# Designing a nanobody against a DUF1798 family protein

The target is a DUF1798 family protein from Bacillaceae.

Target sequence: MTEDEQKKLHLQTNKLKELNNEAYGYFKLYSEGEKAADFIETVKPFADQVKEELDEWKPLALEWIKWKKPPYLHPEQIDQMAENFEILSVTCFQKDTKRKKLTERYKSIEYTLSLILQP

Starting nanobody, numbered sequentially along the chain: EVQLLESGGGLVQPGGSLRLSCAASGRTDDIMVLAWFRQAPGKERELVSEINILGFIYYADSVKGRFTISRDNSKNTLYLQMNSLKPEDTAVYYCNALTYPDSEITDYWGQGTLVTVSS

Predicted starting complex, target first:
């Protein structure tokens, strides 16, 4: 894996961490607020952004796993984390989302991304 | 800190079953992943199975359909039900916990429990 590819992966992974934090912020905003998020203007654009970033990130993340062979990160976890993040990107706007489950999704995503960012 | 204590290893005939247990104590609410690893004599340690905070389960191909990982959160205990045991399953089995308390990944290991599958 080239140095340029590693730098790109690091940037993409940090962008995903930013999106994860943004999703948690949306949960705090909409779970206790009285206003519903507009699907077309708010929910869909965010969910699409998360999906696009994940799709761009996955190939390099999988290549990194093959190259680095980390003992605690498997290719299946990449797909699981991506699916988890796509779910989070929508449910973070829903008023009836259970706080415990959403927090567990957020933490699991953060943990997976941190495995890639560790030296 | 997390402390891990394995039990349930022993001598068993091919085709037999064993149930391994791993009791976790200490700061267990920081645990993101619990896993079983094994190391046969003269071999490198290999991942057998893991379960994460969201309940995602991974099995190594060599144990799929024969081994079942589970956890009991009320007892902070990880289990490995091993069925249809083969001589190649002979190894020291280790419990492993990964934690992520302050944006740093830290792992903890138990002392191991010996499983011998022999005629």
């Amino acid at each position: 894996m080239t140095e340029d590819e590693q730098k790109k992966l690091h940037l993409q992974t940090n962008k995903l961490k930013e999106l994860n934090n943004e999703a948690y912020g949306y949960f705090k905003l909409y779970s206790e607020g009285e206003k519903a998020a507009d699907f077309i203007e708010t929910v869909k654009p965010f969910a699409d952004q998360v999906k696009e970033e994940l799709d761009e990130w996955k190939p390099l993340a999988l290549e990194w796993i093959k190259w680095k062979k980390p003992p605690y990160l498997h290719p299946e976890q990449i797909d699981q984390m991506a699916e988890n993040f796509e779910i989070l990107s929508v449910t973070c706007f829903q008023k009836d989302t259970k706080r415990k489950k959403l927090t567990e999704r957020y933490k699991s995503i953060e943990y997976t991304l941190s495995l890639i960012l560790q030296p | 800190e997390v402390q891990l204590l394995e039990s349930g290893g022993g001598l068993v005939q091919p085709g037999g079953s064993l149930r391994l247990s791993c009791a976790a104590s200490g700061r267990t609410d920081d645990i993101m992943v619990l896993a079983w690893f094994r190391q046969a004599p003269g071999k490198e340690r290999e991942l057998v199975s893991e379960i994460n905070i969201l309940g995602f389960i991974y099995y190594a191909d060599s144990v799929k359909g024969r081994f079942t990982i589970s956890r009991d959160n009320s007892k902070n205990t990880l289990y490995l039900q091993m069925n249809s045991l083969k001589p190649e399953d002979t190894a020291v089995y280790y419990c492993n916990a990964l934690t992520y308390p302050d944006s740093e990944i830290t792992d903890y290991w138990g002392q191991g429990t010996l499983v011998t599958v022999s005629s």

All structures and binding effects described here come from computation, and none has been measured in the lab.

## 1. E104D

The starting nanobody is the first baseline. It has no reliable pose on the target, so its Glu104, in CDR3, has no known partner. E104D shortens this acidic side chain by one carbon.

The variant ranks about level with the baseline and is set aside. Its placement is equally uncertain.

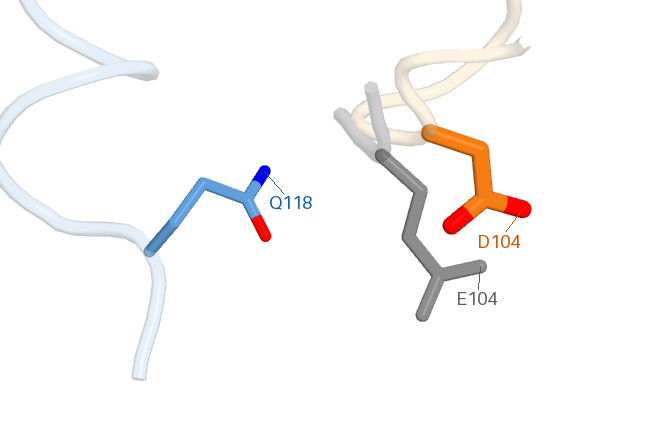
E104D near target Gln118, with the old side chain in gray, the new one in orange and the target in blue. Only one of the repeated predictions is pictured each time, with dashes for its possible hydrogen bonds; the description keeps to bonds found in a majority of the models.

## 2. Y100R

Y100R exchanges an aromatic CDR3 residue, whose contacts are unknown, for a flexible, positively charged one.

This variant ranks lower. With neither design docking convincingly, the drop cannot be traced to a particular interaction.

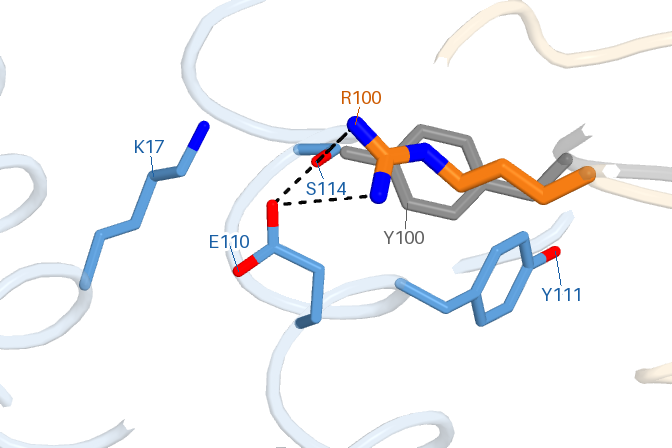
Y100R with target Lys17, Glu110, Tyr111 and Ser114.

## 3. M32F

The binder's Met32 lies in CDR1 and has no established contacts. M32F keeps the position hydrophobic but replaces a pliable chain with a rigid ring.

The result ranks below the baseline. The pose stays unresolved, leaving no contacts to explain why.

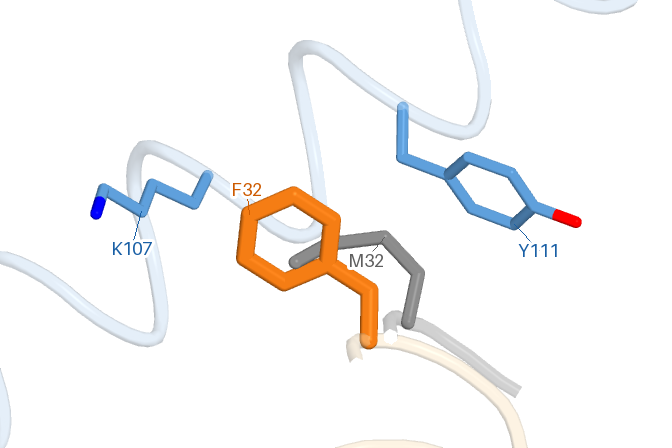
M32F beside target Lys107 and Tyr111.

## 4. M32K

At the same CDR1 position, M32K preserves methionine's flexibility and adds a positive charge.

Lysine also ranks lower, with no dependable pose. A charge can be costly where a nonpolar side chain belongs, though that is only a guess here.

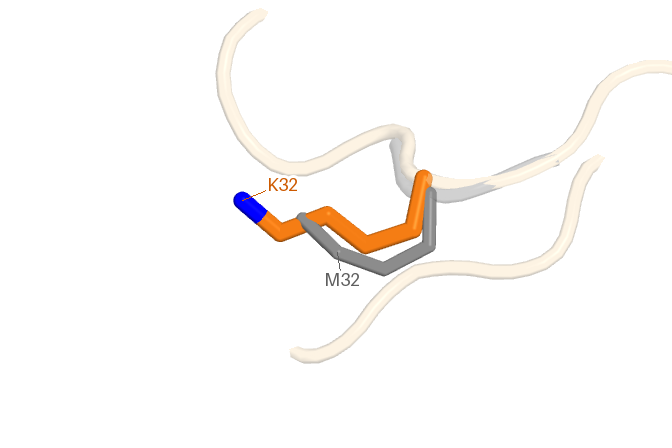
M32K, with the old binder laid onto the new pose and no target residue close enough to draw.

## 5. N52F

N52F replaces a small polar residue in CDR2, again without known partners, with a large hydrophobic one.

The substitution is predicted to destabilize the complex. The added nonpolar surface does not settle the nanobody on a site, and the cause of the loss is unclear.

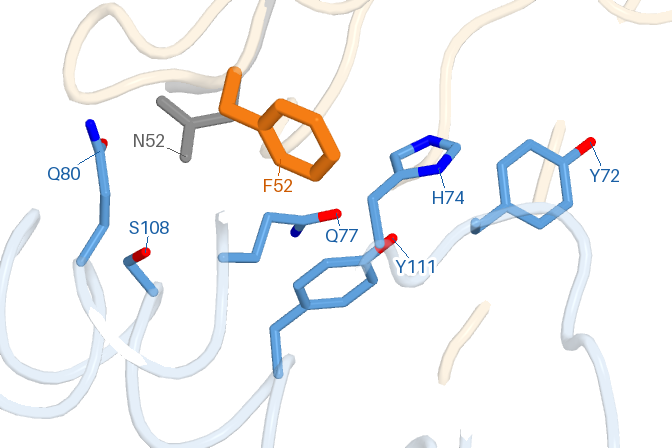
N52F among target Tyr72, His74, Gln77, Gln80, Ser108 and Tyr111.

## 6. I53Y

Next door in CDR2, the binder's Ile53 also has no defined contacts. I53Y trades its branched side chain for a ring bearing a hydroxyl.

The variant ranks lower, and its position on the target remains too uncertain to interpret.

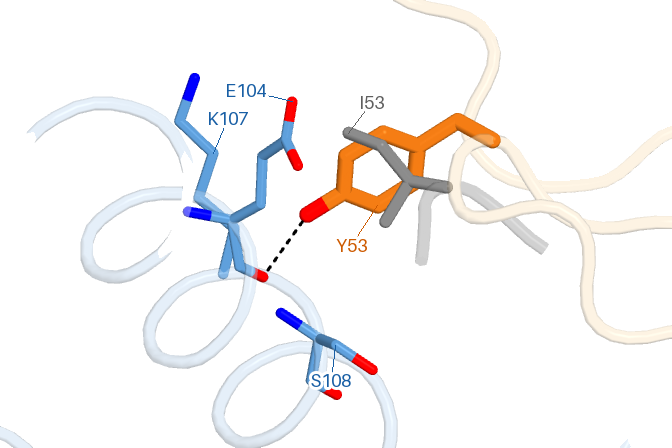
I53Y near target Glu104, Lys107 and Ser108.

## 7. M32W

M32W puts the largest aromatic side chain in place of the CDR1 methionine.

It ranks below the baseline, still without a trustworthy pose. Together with the phenylalanine result, this hints that extra bulk is unwelcome at position 32.

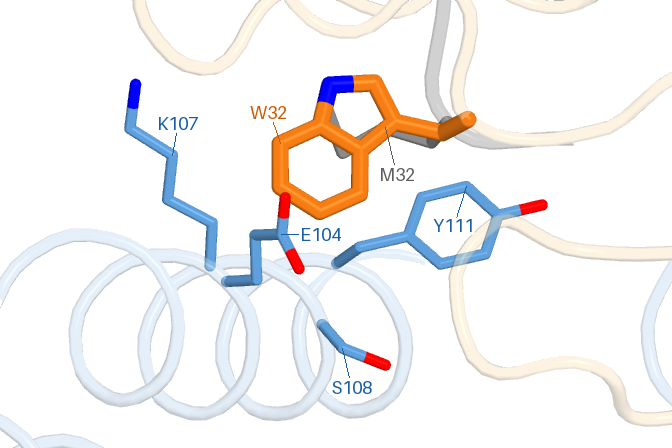
M32W with target Glu104, Lys107, Ser108 and Tyr111.

## 8. I53F

I53F revisits the CDR2 isoleucine with a ring that has no hydroxyl.

Like tyrosine, phenylalanine ranks lower and leaves the docking unsettled. Their shared size or shape is therefore a likelier problem than tyrosine's polar tip.

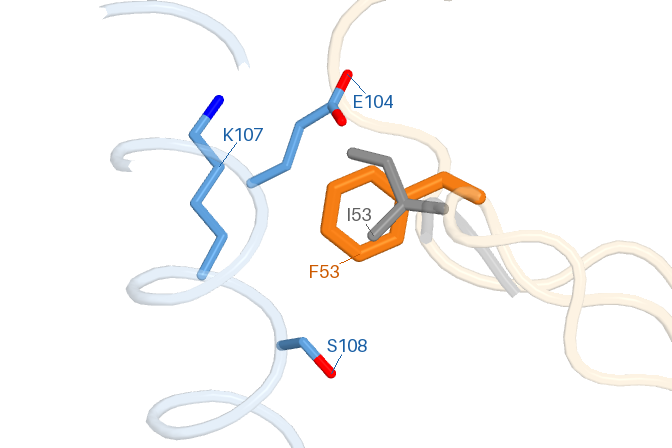
I53F near target Glu104, Lys107 and Ser108.

## 9. P101I

The binder's Pro101, in CDR3, has no known target partner either. P101I removes the ring that restricts the backbone and introduces a branched hydrophobic side chain.

The variant ranks far higher and becomes the baseline, with a pose now clear enough to read. Yet Ile101 makes no consistent contact with the target, so the benefit is probably indirect. Replacing proline may let CDR3 adopt a shape that presents its other residues well.

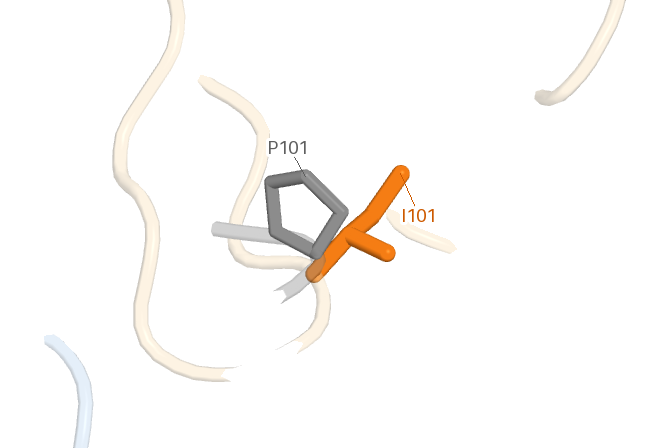
P101I, with no target residue close enough to draw.

## 10. Y100L

In the new baseline, the binder's Tyr100 lies against target Glu110, Tyr111 and Ser114 on a helix, hydrogen bonding to Glu110 and Ser114. Y100L substitutes a smaller, purely nonpolar side chain.

The modelled interface deteriorates. Leu100 still meets Glu110 and Tyr111, but the hydrogen bonds and the Ser114 contact disappear. Binder Ser103 gains hydrogen bonds to target Lys17 and Glu110, while binder Asp30 loses its salt bridge to target Lys107. The likely weakness is that leucine cannot satisfy the polar groups on this patch.

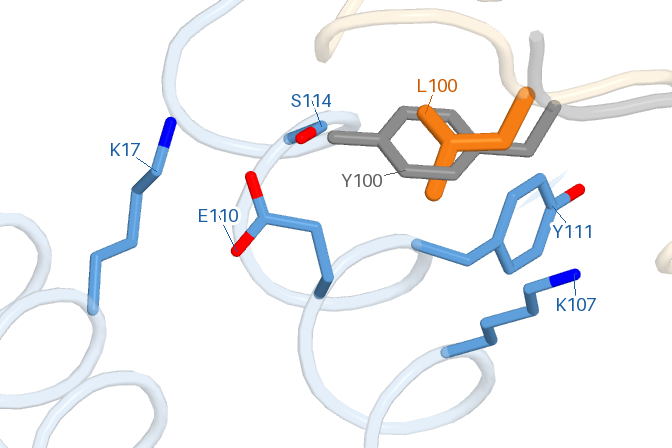
Y100L with target Lys17, Lys107, Glu110, Tyr111 and Ser114.

## 11. I53S

With P101I in place, the binder's Ile53 rests against target Glu104. I53S makes it small and polar.

This variant ranks far lower, and the nanobody no longer has a reliable pose. Isoleucine may cover the nonpolar stem of the glutamate in a way serine cannot. Since the aromatic replacements also ranked lower, a medium-sized aliphatic residue seems to fit best.

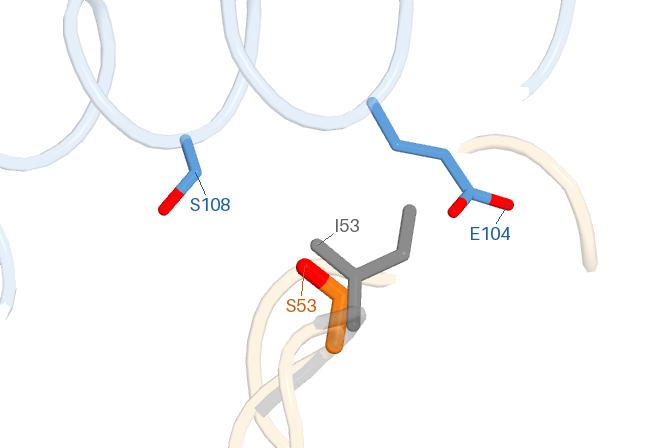
I53S beside target Glu104 and Ser108.

## 12. M32Q

The binder's Met32 now nestles against target Lys107, Ser108 and Tyr111. M32Q offers a similar length with a polar amide at the end.

The modelled interface deteriorates sharply. Gln32 retains only the Tyr111 contact, and the salt bridge from binder Asp30 to target Lys107 is lost. Methionine probably suits the tyrosine ring and the lysine's hydrocarbon stem because it is both nonpolar and adaptable, a combination that glutamine, lysine and the aromatics lack.

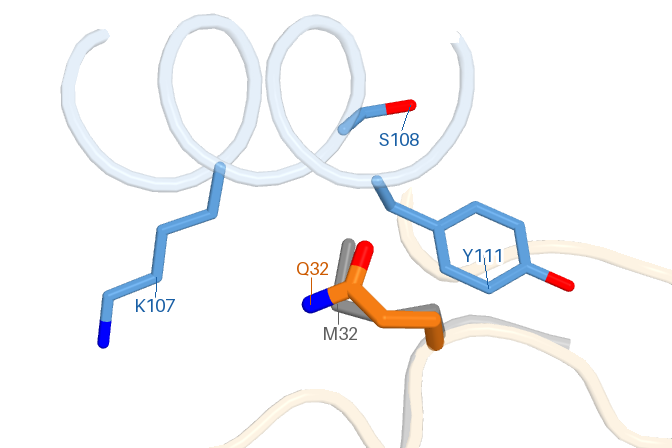
M32Q with target Lys107, Ser108 and Tyr111.

## 13. D107L

The binder's Asp107, in CDR3, touches and hydrogen bonds to Tyr72 on a target loop. D107L removes the charge while keeping roughly the same shape.

The substitution is predicted to stabilize the complex and joins P101I in the baseline. Leu107 gives up the hydrogen bond but stays against Tyr72, whose ring plausibly prefers a nonpolar neighbor.

Other contacts shift too. Binder Asn52 gains a hydrogen bond to target Tyr111, and binder Ile53 and Phe56 reach target Ser108 and His74, respectively. Meanwhile, binder Asp30 loses its salt bridge, and binder Glu50 loses packing with target His74 and a hydrogen bond to Gln77.

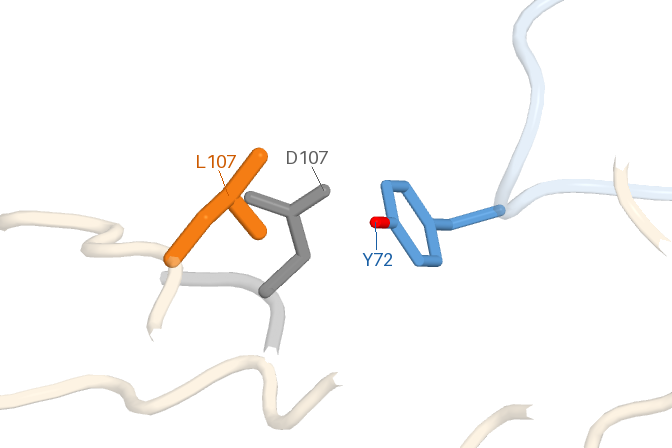
D107L against target Tyr72.

## 14. Y100W

In this baseline, the binder's Tyr100 hydrogen bonds to target Lys17 as well as Glu110 and Ser114, and still lies against Tyr111. Y100W enlarges the ring and replaces the hydroxyl with an indole NH.

The variant ranks far lower. Trp100 touches Tyr111 and Ser114 but forms no hydrogen bonds with the target and leaves Glu110. Binder Asn52 also switches its hydrogen bond from target Tyr111 to Gln80. Tryptophan's donor is probably in the wrong place to stand in for the hydroxyl.

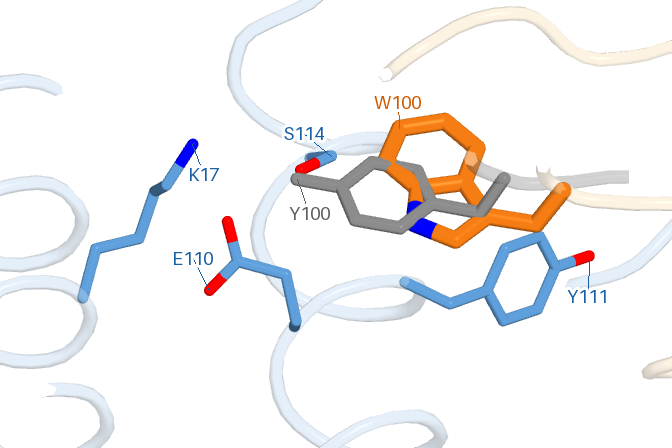
Y100W with target Lys17, Glu110, Tyr111 and Ser114.

## 15. L107V

The binder's Leu107 sits against target Tyr72. L107V keeps it hydrophobic but makes it shorter, with a branch closer to the backbone.

The modelled interface improves, and valine is carried forward. Val107 maintains the Tyr72 contact. Binder Asp30 recovers its salt bridge to target Lys107, and binder Glu50 regains His74 and Gln77, while the contacts that arrived with leucine go away. A more compact side chain may keep the nonpolar benefit while letting the nanobody return to its earlier seating.

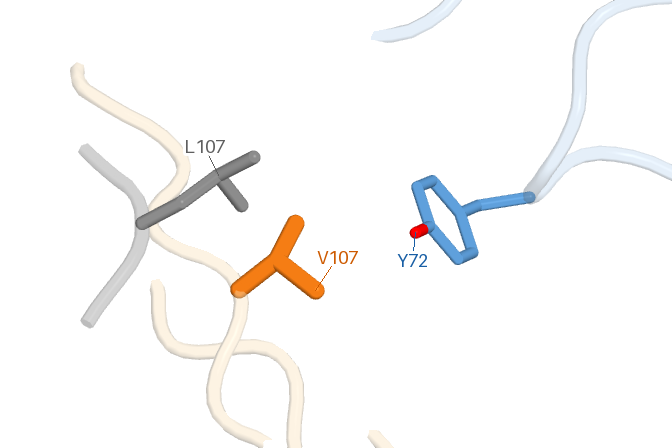
L107V against target Tyr72.

## 16. Y58H

The binder's Tyr58, in CDR2, spans target His74 and Glu76, where a loop meets a helix. Y58H introduces a smaller, more polar ring.

The change is predicted to destabilize the complex substantially. His58 keeps the His74 contact and hydrogen bonds to Glu76, but no longer packs against it. Binder Phe56 parts from target Glu83, and framework Trp109 from target Tyr72, although binder Asn96 gains a hydrogen bond to that tyrosine. Broad surface coverage seems to matter more here than added hydrogen bonds.

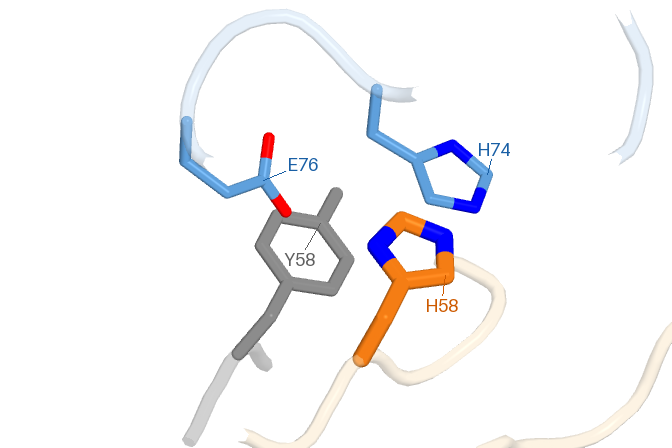
Y58H with target His74 and Glu76.

## 17. D30E

In CDR1, the binder's Asp30 forms the salt bridge with target Lys107. D30E extends the acid by one carbon.

The ranking is essentially unchanged, so the baseline keeps aspartate. Glu30 makes the same salt bridge, probably because the flexible lysine can accommodate either length.

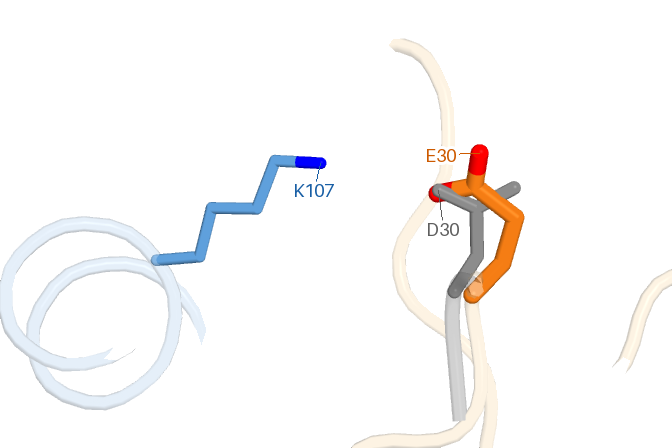
D30E with target Lys107.

## 18. Y100F

The binder's Tyr100 currently packs against target Glu110, Tyr111 and Ser114, with hydrogen bonds to Glu110 and Ser114. Y100F removes only its hydroxyl.

The modelled interface deteriorates markedly. Phe100 touches the same residues but cannot make the hydrogen bonds. CDR2 contacts also rearrange, with binder Phe56 moving from target Glu83 to Glu76 and Gln77. This is the clearest evidence that the hydroxyl matters, and it fits the lower rankings of arginine, leucine and tryptophan here.

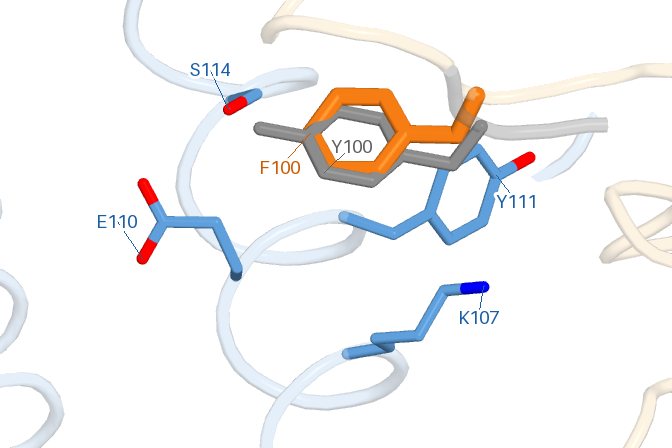
Y100F with target Lys107, Glu110, Tyr111 and Ser114.

## 19. D30G

D30G removes the side chain through which the binder's Asp30 pairs with target Lys107.

The variant ranks far lower. Gly30 has no lasting target contact, and binder Glu50 loses its packing with target His74 and its hydrogen bond to Gln77. New hydrogen bonds from binder Asn52 and Asn96 do not compensate. The missing charge probably contributes, but D107L ranked higher despite losing the same salt bridge, so glycine may also make CDR1 too flexible.

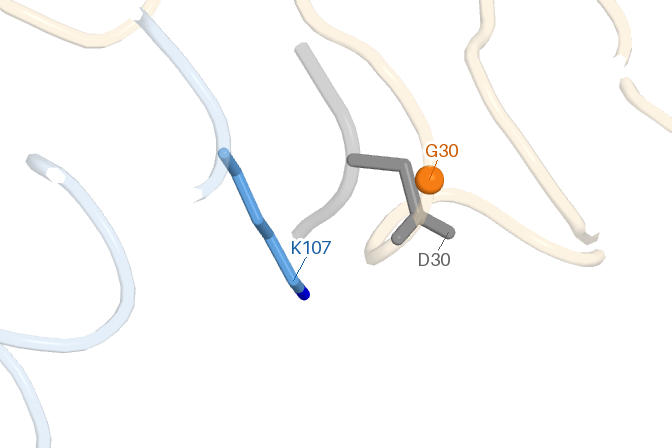
D30G near target Lys107.

## What this target wants from a binder

The best design is the one from variant 15. It carries P101I+D107V relative to the starting nanobody, ranks far above it and has a confidently predicted interface.

Final sequence: EVQLLESGGGLVQPGGSLRLSCAASGRTDDIMVLAWFRQAPGKERELVSEINILGFIYYADSVKGRFTISRDNSKNTLYLQMNSLKPEDTAVYYCNALTYIDSEITVYWGQGTLVTVSS

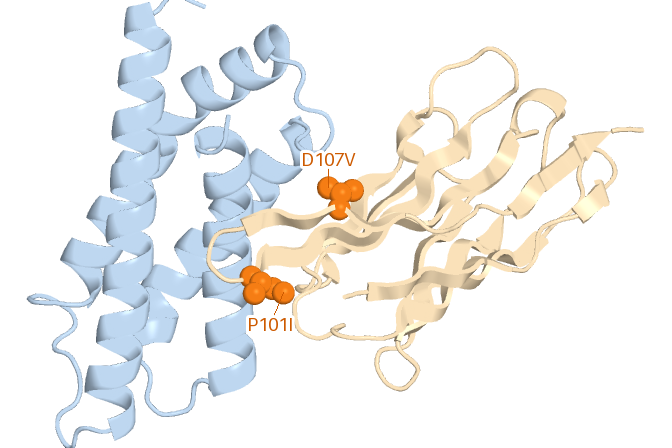
The final complex, with the target in pale blue, the binder in pale orange and the side chains that differ from the start as orange spheres.

Along the target helix running from Glu104 to Leu115, the predictions favor nonpolar packing with well-placed polar groups. Binder position 100 wants tyrosine, whose hydroxyl can engage target Glu110 and Ser114. Position 32 suits flexible, nonpolar methionine against target Lys107 and Tyr111, and position 53 suits isoleucine against target Glu104. Position 30 takes either acid opposite target Lys107.

Around the target loop containing Tyr72 and His74, the predictions favor a compact hydrophobic residue at binder position 107, with valine ahead of leucine and leucine ahead of aspartate. Binder Tyr58 supplies a broad ring over target His74 and Glu76. Just off the interface, isoleucine is strongly preferred to proline at binder position 101, probably through the shape of CDR3.

Several untested binder residues complete the modelled interface. Phe37, Leu98 and Trp109 surround target Tyr72, while Leu47 and Glu50 meet His74. Val33, Leu98 and Ile105 gather at target Tyr111, Leu54 lies between the helices, and Phe56 covers target Gln80 and Glu83.

The predictions argue against replacing binder Tyr100, putting aromatic or polar residues at 32 or 53, shrinking Tyr58 to histidine, or using glycine at 30. A new hydrogen bond is no guarantee of progress, especially when it comes at the expense of existing packing.